# An antibody Fv against the ribonuclease P protein component

The surface this antibody covers is mostly helical and rich in glutamates and lysines. It belongs to the ribonuclease P protein component from Aquificota. All structures here are predictions, and every outcome is computed from them rather than measured.

Target: METLKSPYIRSLLKEGRLIKTDYMIALFRKNNLGRPRFAFIISRKFSKKAVDRNRTKRIIKEALRLYGETLKNMGYDIALIPKKNILGKKTQDLYRDIKLIEKKLEEDAEKIAD

Starting design: VH: QVQLQESGPGLVKPSETLSLTCTVSGFSISSFFWHWVRQAPGKGLEWLGVIYQNGNTHYNTPFTSRLTISVDTSKNQFSLKLSSVTAADTAVYYCARSAFSFFDHWGQGTLVTVSS VL: EIVLTQSPDFQSVTPKEKVTITCRASQSVFEFLHWYQQKPDQSPKLLIKHVSELVSGIPSRFSGSGSGTDFTLTINSLEAEDAATYYCQQENGGPFTFGQGTKLEIK

Predicted structure:
């Protein structure tokens, strides 16, 4: 899973399109690479406990691996920002979140094709 | 207008390889996802597989050992090869486009009969 | 794999009547369920996406509803040209799958 570099993160957070899902916020923008790049924005504002931040990153990555086949095959830069209500959730609880992000990217792709 | 058109032999002998091409016009095959779907006579629709814009593929489980989907971006075409065919592979074969979850454009379909 | 089961398999219908076709998923597909119409000797045509979003150019007599595992396609005042086979489709959690189809015939 390719990681988005700092300058692209700042640009994406400022200019990207926003999607709210049940347990996270996504910001996205089409790239010209034919492959995705991800940023996981998990700060001390989200949780002061490193164990929480590391676990949250792990379950989001695992949800992308299990449920995000389309995301992994699209040419988009994507920043994922967990909401506090993700604490205590499991990987499978993120299924709908991943699919909603994919749906929004689908809508964006169709709009750009017009 | 986005248009998809299937082409290839309408008759294939048992144990041989079924080979079809879908020609896309009015849209670049380097974007979106490209699918093959078939329909046996008098039966329902069966999804065979997809090739993504990055060249990766995903095949329906019963076909993983026999199916190959490939793309030729210079010709704006993608293709289907189904090896070791039997009479059960007789069907109308459709190519289709998706951005992700639904098929927004379909080819006209081409009947392939597997017979001696 | 998620199995989609449609009901009924066949329905003989009179013009102007309300027609209801159901689709049941073996697991929740949330709102990620789509409907197609296939007229005799034609390709499938997307009718409704994401349960209830009517595709541009599709007559307003068509509507969709449901969530989770239970979905319905409704034709509020059937017209003769609506004689076709209707399919539901999903892609959640794996391969794309279709329901087995519901054929509508005019009495």

HC and LC mark the antibody's heavy and light chains; residues without either prefix belong to the target. Numbering is sequential along each chain, not by an antibody scheme. Each variant is built on and compared with the current lead, the best design so far, and its mutations carry forward only if it takes that place.

## The helical face and its rim

What happens with HC F33Y + HC Y52H + LC F32Y + LC E91W?

The predicted effect is neutral, and the starting design stays. LC W91 rests against T70, giving up a salt bridge to K99 but also removing a negative charge near E102. HC H52 loses the hydrogen bond to E69, while both new tyrosines bond to target backbone. Gains and losses may cancel.

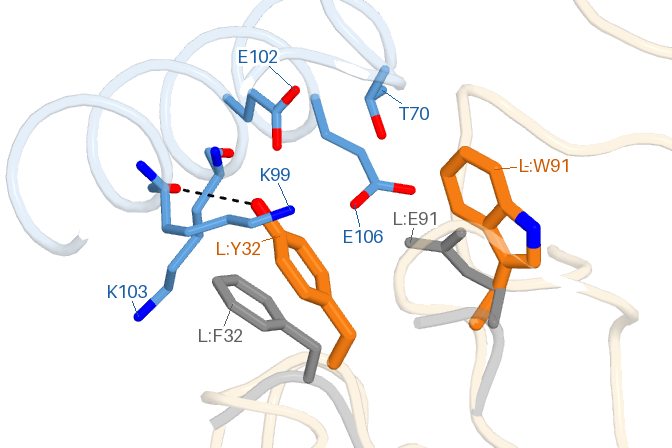
LC F32Y and LC E91W near T70, K99 and K103, with the old binder overlaid on the new pose: old side chains gray, new ones orange, target residues blue. These views use one predicted model apiece and draw its polar contacts as dashes; some don't hold up in repeat predictions, and the text doesn't count them.

What does HC S31D do in CDR-H1?

It is predicted to boost binding greatly, and this variant becomes the current lead. Serine had no stable contact, whereas aspartate forms a salt bridge with K30. Nearby, HC Q53 and HC N54 gain contacts with G34. Pairing with the lysine plausibly anchors this edge of the interface.

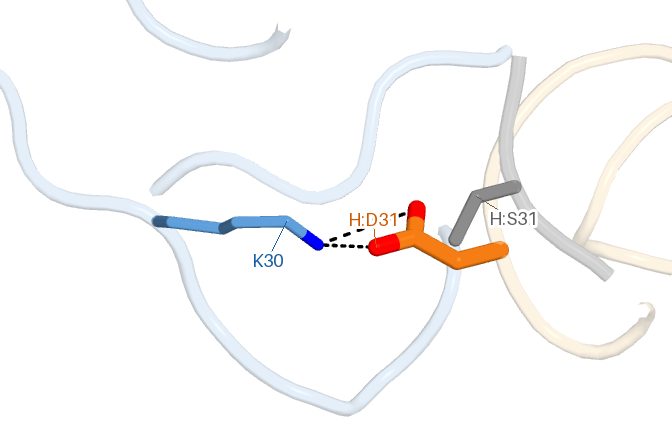
HC S31D beside target K30.

How does HC N54T + HC S101K + LC F30W + LC H50W fare?

It is strongly disfavored by the calculation. HC S101 hydrogen-bonded to E106 through both backbone and side chain. Lysine trades those bonds for a salt bridge to E102, close to the like-charged K99. LC W50 also loses a bond to E106, while HC T54 keeps one to N73. Disruption around E106 is a likely cause, though no mutation is isolated.

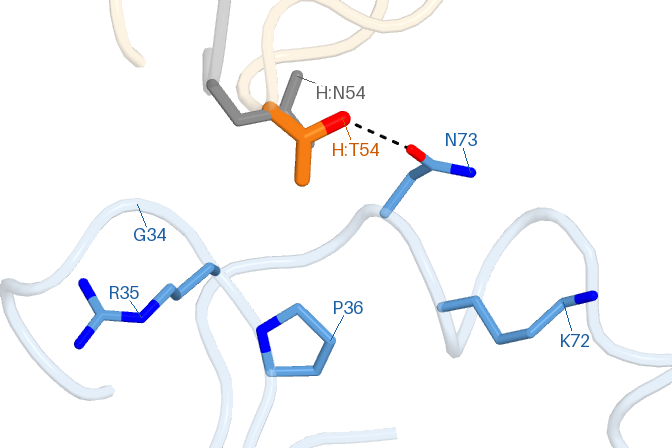
HC N54T among target G34, R35 and N73.

What follows from LC G94L in CDR-L3?

The variant is far less likely to bind, by the model. Glycine made no lasting contact, and the mutant cannot be placed reliably on the target, so contacts offer no explanation. The loop may lack room for leucine.

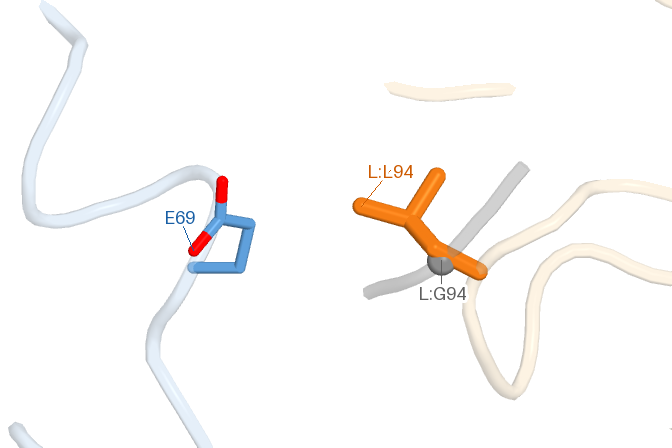
LC G94L with target E69.

How does HC Q53E + LC E91H compare?

It is superior by the score and becomes the current lead. HC E53 still lies against G34, as glutamine did, and adds a salt bridge to K30. LC H91 only grazes T70, to which glutamate hydrogen-bonded, but removes a negative charge from an acidic neighborhood. Either mutation could be responsible.

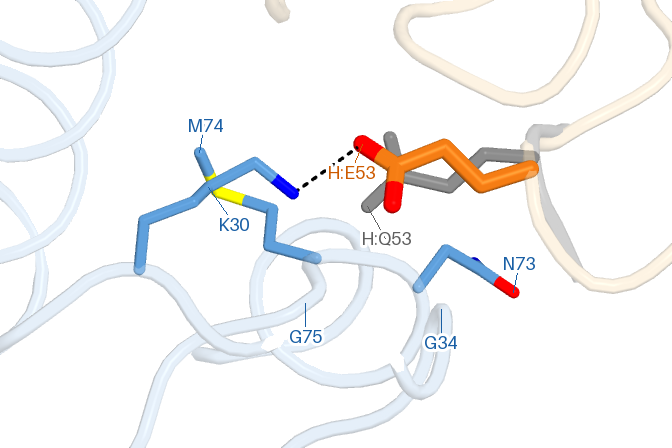
HC Q53E with target K30, G34 and N73.

## The loops flanking the helices

What comes of HC F32M + HC F102Y + LC G93A + LC G94S?

The variant is about level by the score and is not kept. HC M32 retains contact with E110 but loses A109 and A113, while HC Y102 preserves phenylalanine's contacts. LC A93 hardly engages the target, and LC S94 adds a side-chain hydrogen bond to E69. Small residues appear to fit this turn.

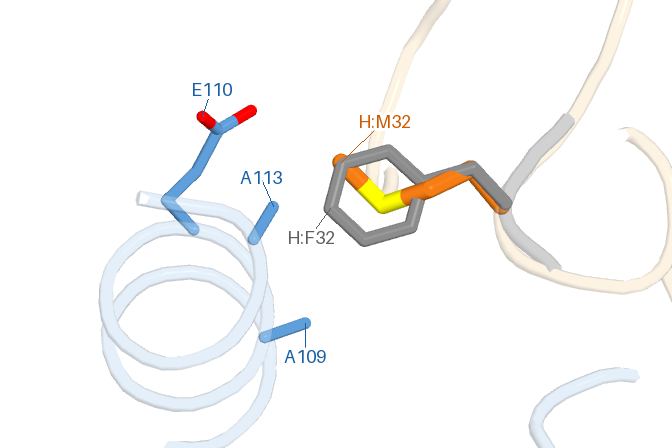
HC F32M near target A109, E110 and A113.

What is the effect of HC E53T + LC N92W?

The predicted effect is strongly negative. Threonine bonds to the backbone of G34 and N73 but forfeits the K30 salt bridge. Tryptophan lies against Y95 and K99, losing asparagine's side-chain hydrogen bonds to both, though its backbone bonds to K99. Either lost polar pairing may matter.

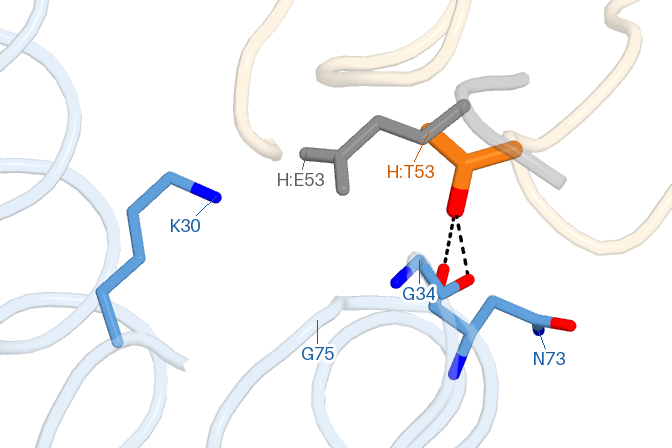
HC E53T with target K30, G34 and N73.

And LC F32L on its own?

It is predicted to diminish binding. Phenylalanine lay across K99, E102 and K103, whereas leucine merely brushes K103 and E106. A broad ring probably covers the hydrocarbon stems of these charged residues better than a branched side chain does.

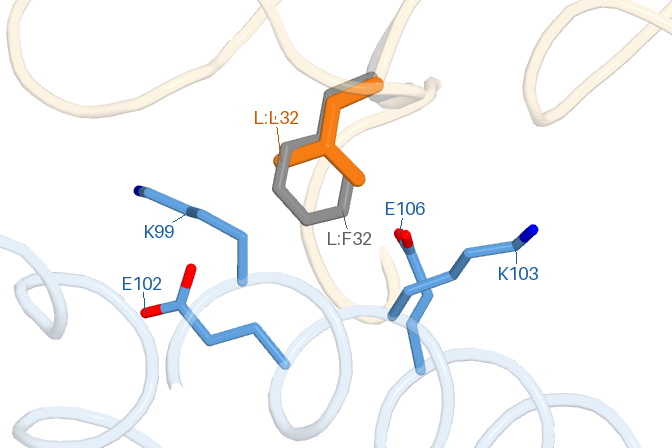
LC F32L facing target K99, E102, K103 and E106.

What does removing a hydroxyl with HC Y52F do?

The calculation is essentially indifferent, so the current lead stands. Both rings rest on N73, suggesting that the hydroxyl is dispensable in this setting.

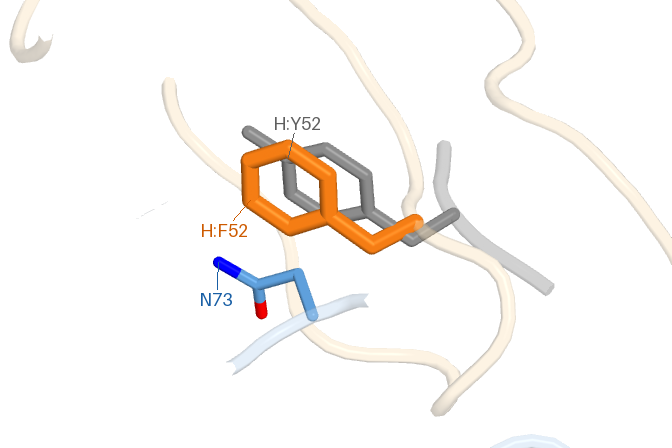
HC Y52F beside target N73.

Where does HC Y52V + HC R97K + LC S28N + LC G93E land?

It is far inferior by the score. No trustworthy complex emerges, so the cause cannot be read from contacts. Valine removes the ring that met N73, and LC E93 puts an acid where glycine approached E69. Both are suspects, but the other mutations cannot be cleared.

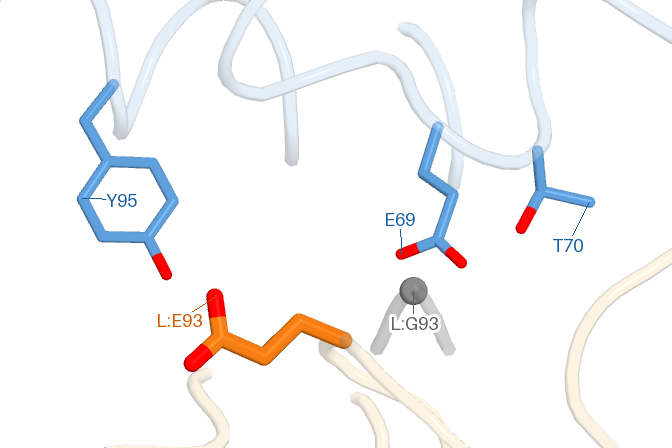
LC G93E with target E69, T70 and Y95.

What about LC E31D + LC N92D?

Predicted binding hardly changes, and neither is retained. LC D31 preserves the salt bridge to K103. LC D92 keeps the hydrogen bond to Y95 and exchanges the one to K99 for a salt bridge. Adding charge to an existing polar pairing may gain little, since charged groups are costly to take out of water.

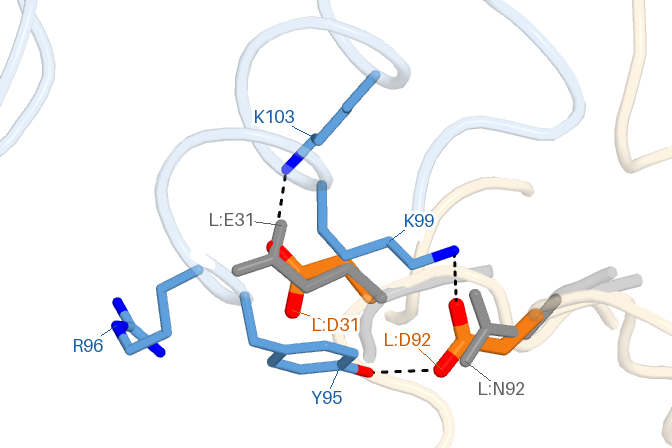
LC N92D and LC E31D near target Y95, R96, K99 and K103.

How does the model treat HC F33Y + HC Y52W + HC D104T + LC F32I?

The set is predicted to diminish binding sharply. LC I32 loses the packing on K99, E102 and K103, echoing leucine there. HC Y33 loosens its contact with N73, HC W52 stays against that residue, and HC T104 removes an acid near E110. The missing LC ring probably contributes, but its share is unknown.

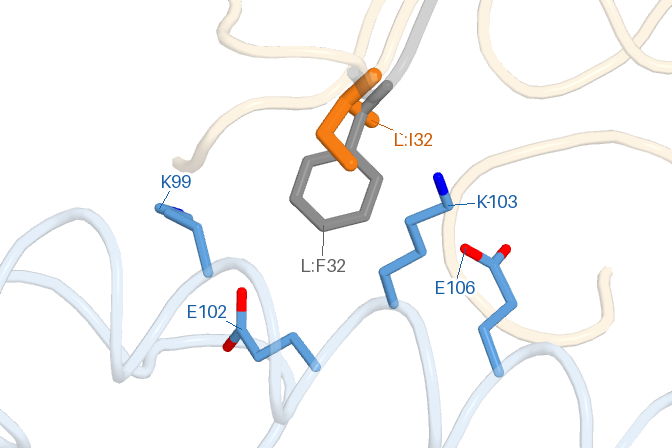
LC F32I opposite target K99, E102, K103 and E106.

## CDR-H2 and the CDR3 loops

What results from HC Y52F + HC D104R + LC G93R + LC F96W?

This variant is favored by the calculation and becomes the current lead. Replacing HC D104 removes a like charge beside E110, and HC R97 gains a salt bridge to that glutamate. HC R104, LC R93 and LC W96 only skim E110, E69 and T70, respectively, while HC F52 stays on N73. Better charge matching is a reasonable inference, although only HC Y52F has been tried alone, to neutral effect.

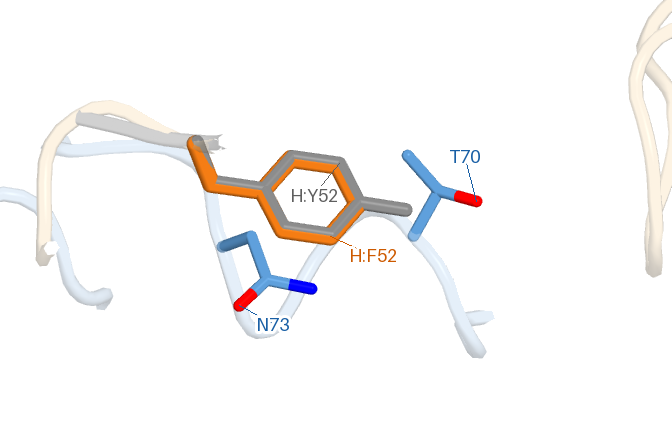
HC Y52F near target T70 and N73.

How does HC F52N + HC E53Y turn out?

The calculation disfavors it heavily. Asparagine gives up the ring's contact with N73. Tyrosine lies against G34 and bonds to its backbone but cannot form a salt bridge with K30. HC D31 resumes pairing with that lysine, apparently without making up for the losses.

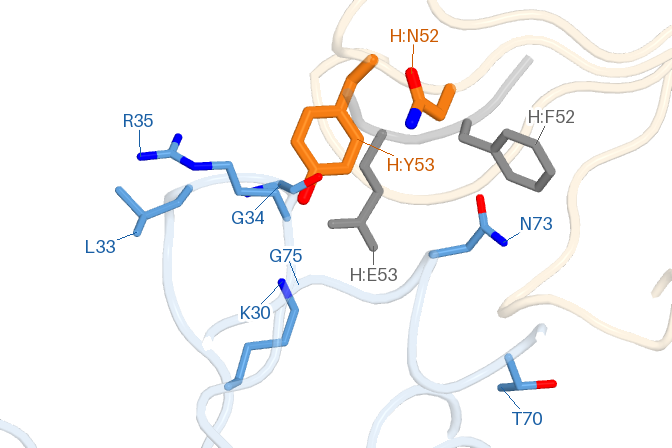
HC E53Y and HC F52N among target K30, G34 and N73.

What does HC A99Y + HC S101H + HC R104N + LC N92W bring?

By the model, this variant is much less likely to bind. HC Y99 spreads along the helix from E106 to A113, and HC H101 bonds to both E102 and E106. Yet E110 loses its bond to the HC A99 backbone and its salt bridge with HC R97, and HC N104 makes no stable contact. LC W92 again sacrifices side-chain hydrogen bonds. Extra packing seems a poor substitute for these polar pairings.

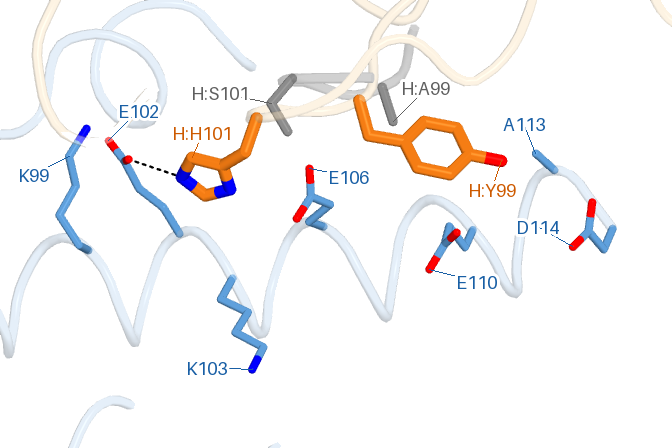
HC A99Y and HC S101H along target E102, E106, E110 and A113.

What happens with LC H91S?

The predicted effect is large and negative. In the current lead, histidine both presses against T70 and hydrogen-bonds to it; serine makes no consistent contact. Since glutamate and tryptophan could also reach T70 from here, serine is probably too short.

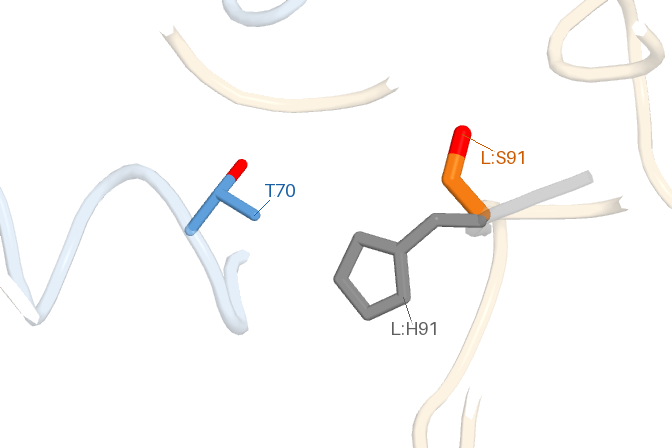
LC H91S beside target T70.

## The whole interface

The best design carries HC S31D + HC Y52F + HC Q53E + HC D104R + LC E91H + LC G93R + LC F96W. It is far superior to the start by the score, and its interface is predicted with confidence.

Final design: VH: QVQLQESGPGLVKPSETLSLTCTVSGFSISDFFWHWVRQAPGKGLEWLGVIFENGNTHYNTPFTSRLTISVDTSKNQFSLKLSSVTAADTAVYYCARSAFSFFRHWGQGTLVTVSS VL: EIVLTQSPDFQSVTPKEKVTITCRASQSVFEFLHWYQQKPDQSPKLLIKHVSELVSGIPSRFSGSGSGTDFTLTINSLEAEDAATYYCQQHNRGPWTFGQGTKLEIK

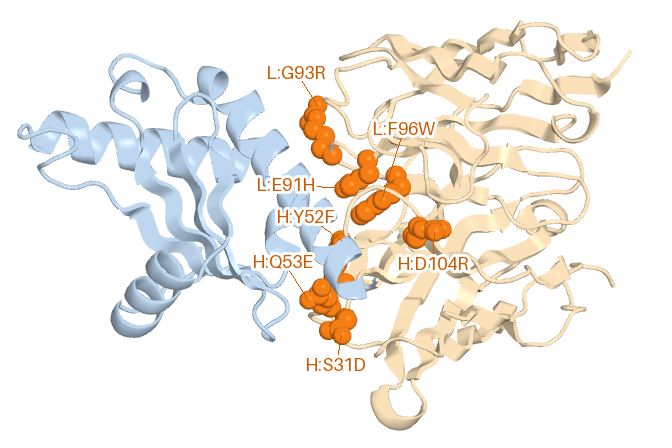
The final complex, with target pale blue, binder pale orange and side chains that differ from the start as orange spheres.

The predictions favor matching charge patch by patch. K30 calls for nearby acids: HC D31 gives the one large gain traced to a single mutation, though HC E53 holds the salt bridge in the final model. LC E31 and LC E53 pair with K103. E110 pairs with HC R97, with arginine replacing the acid at HC 104.

Between these charges, the favored design uses aromatic rings for packing: LC F32 across K99, E102 and K103, HC F52 on N73, and HC F33 and HC F100 over T70 and M74. Polar side chains supply hydrogen bonds, from HC S101 to E106, LC H91 to T70, and LC N92 to Y95 and K99.

Single mutations argue against leucine at LC 32 or LC 94 and serine at LC 91. Combined mutations suggest, less certainly, avoiding tryptophan at LC 92, loss of the acid at HC 53, and bulk that disturbs the CDR-H3 bonds to E106 and E110.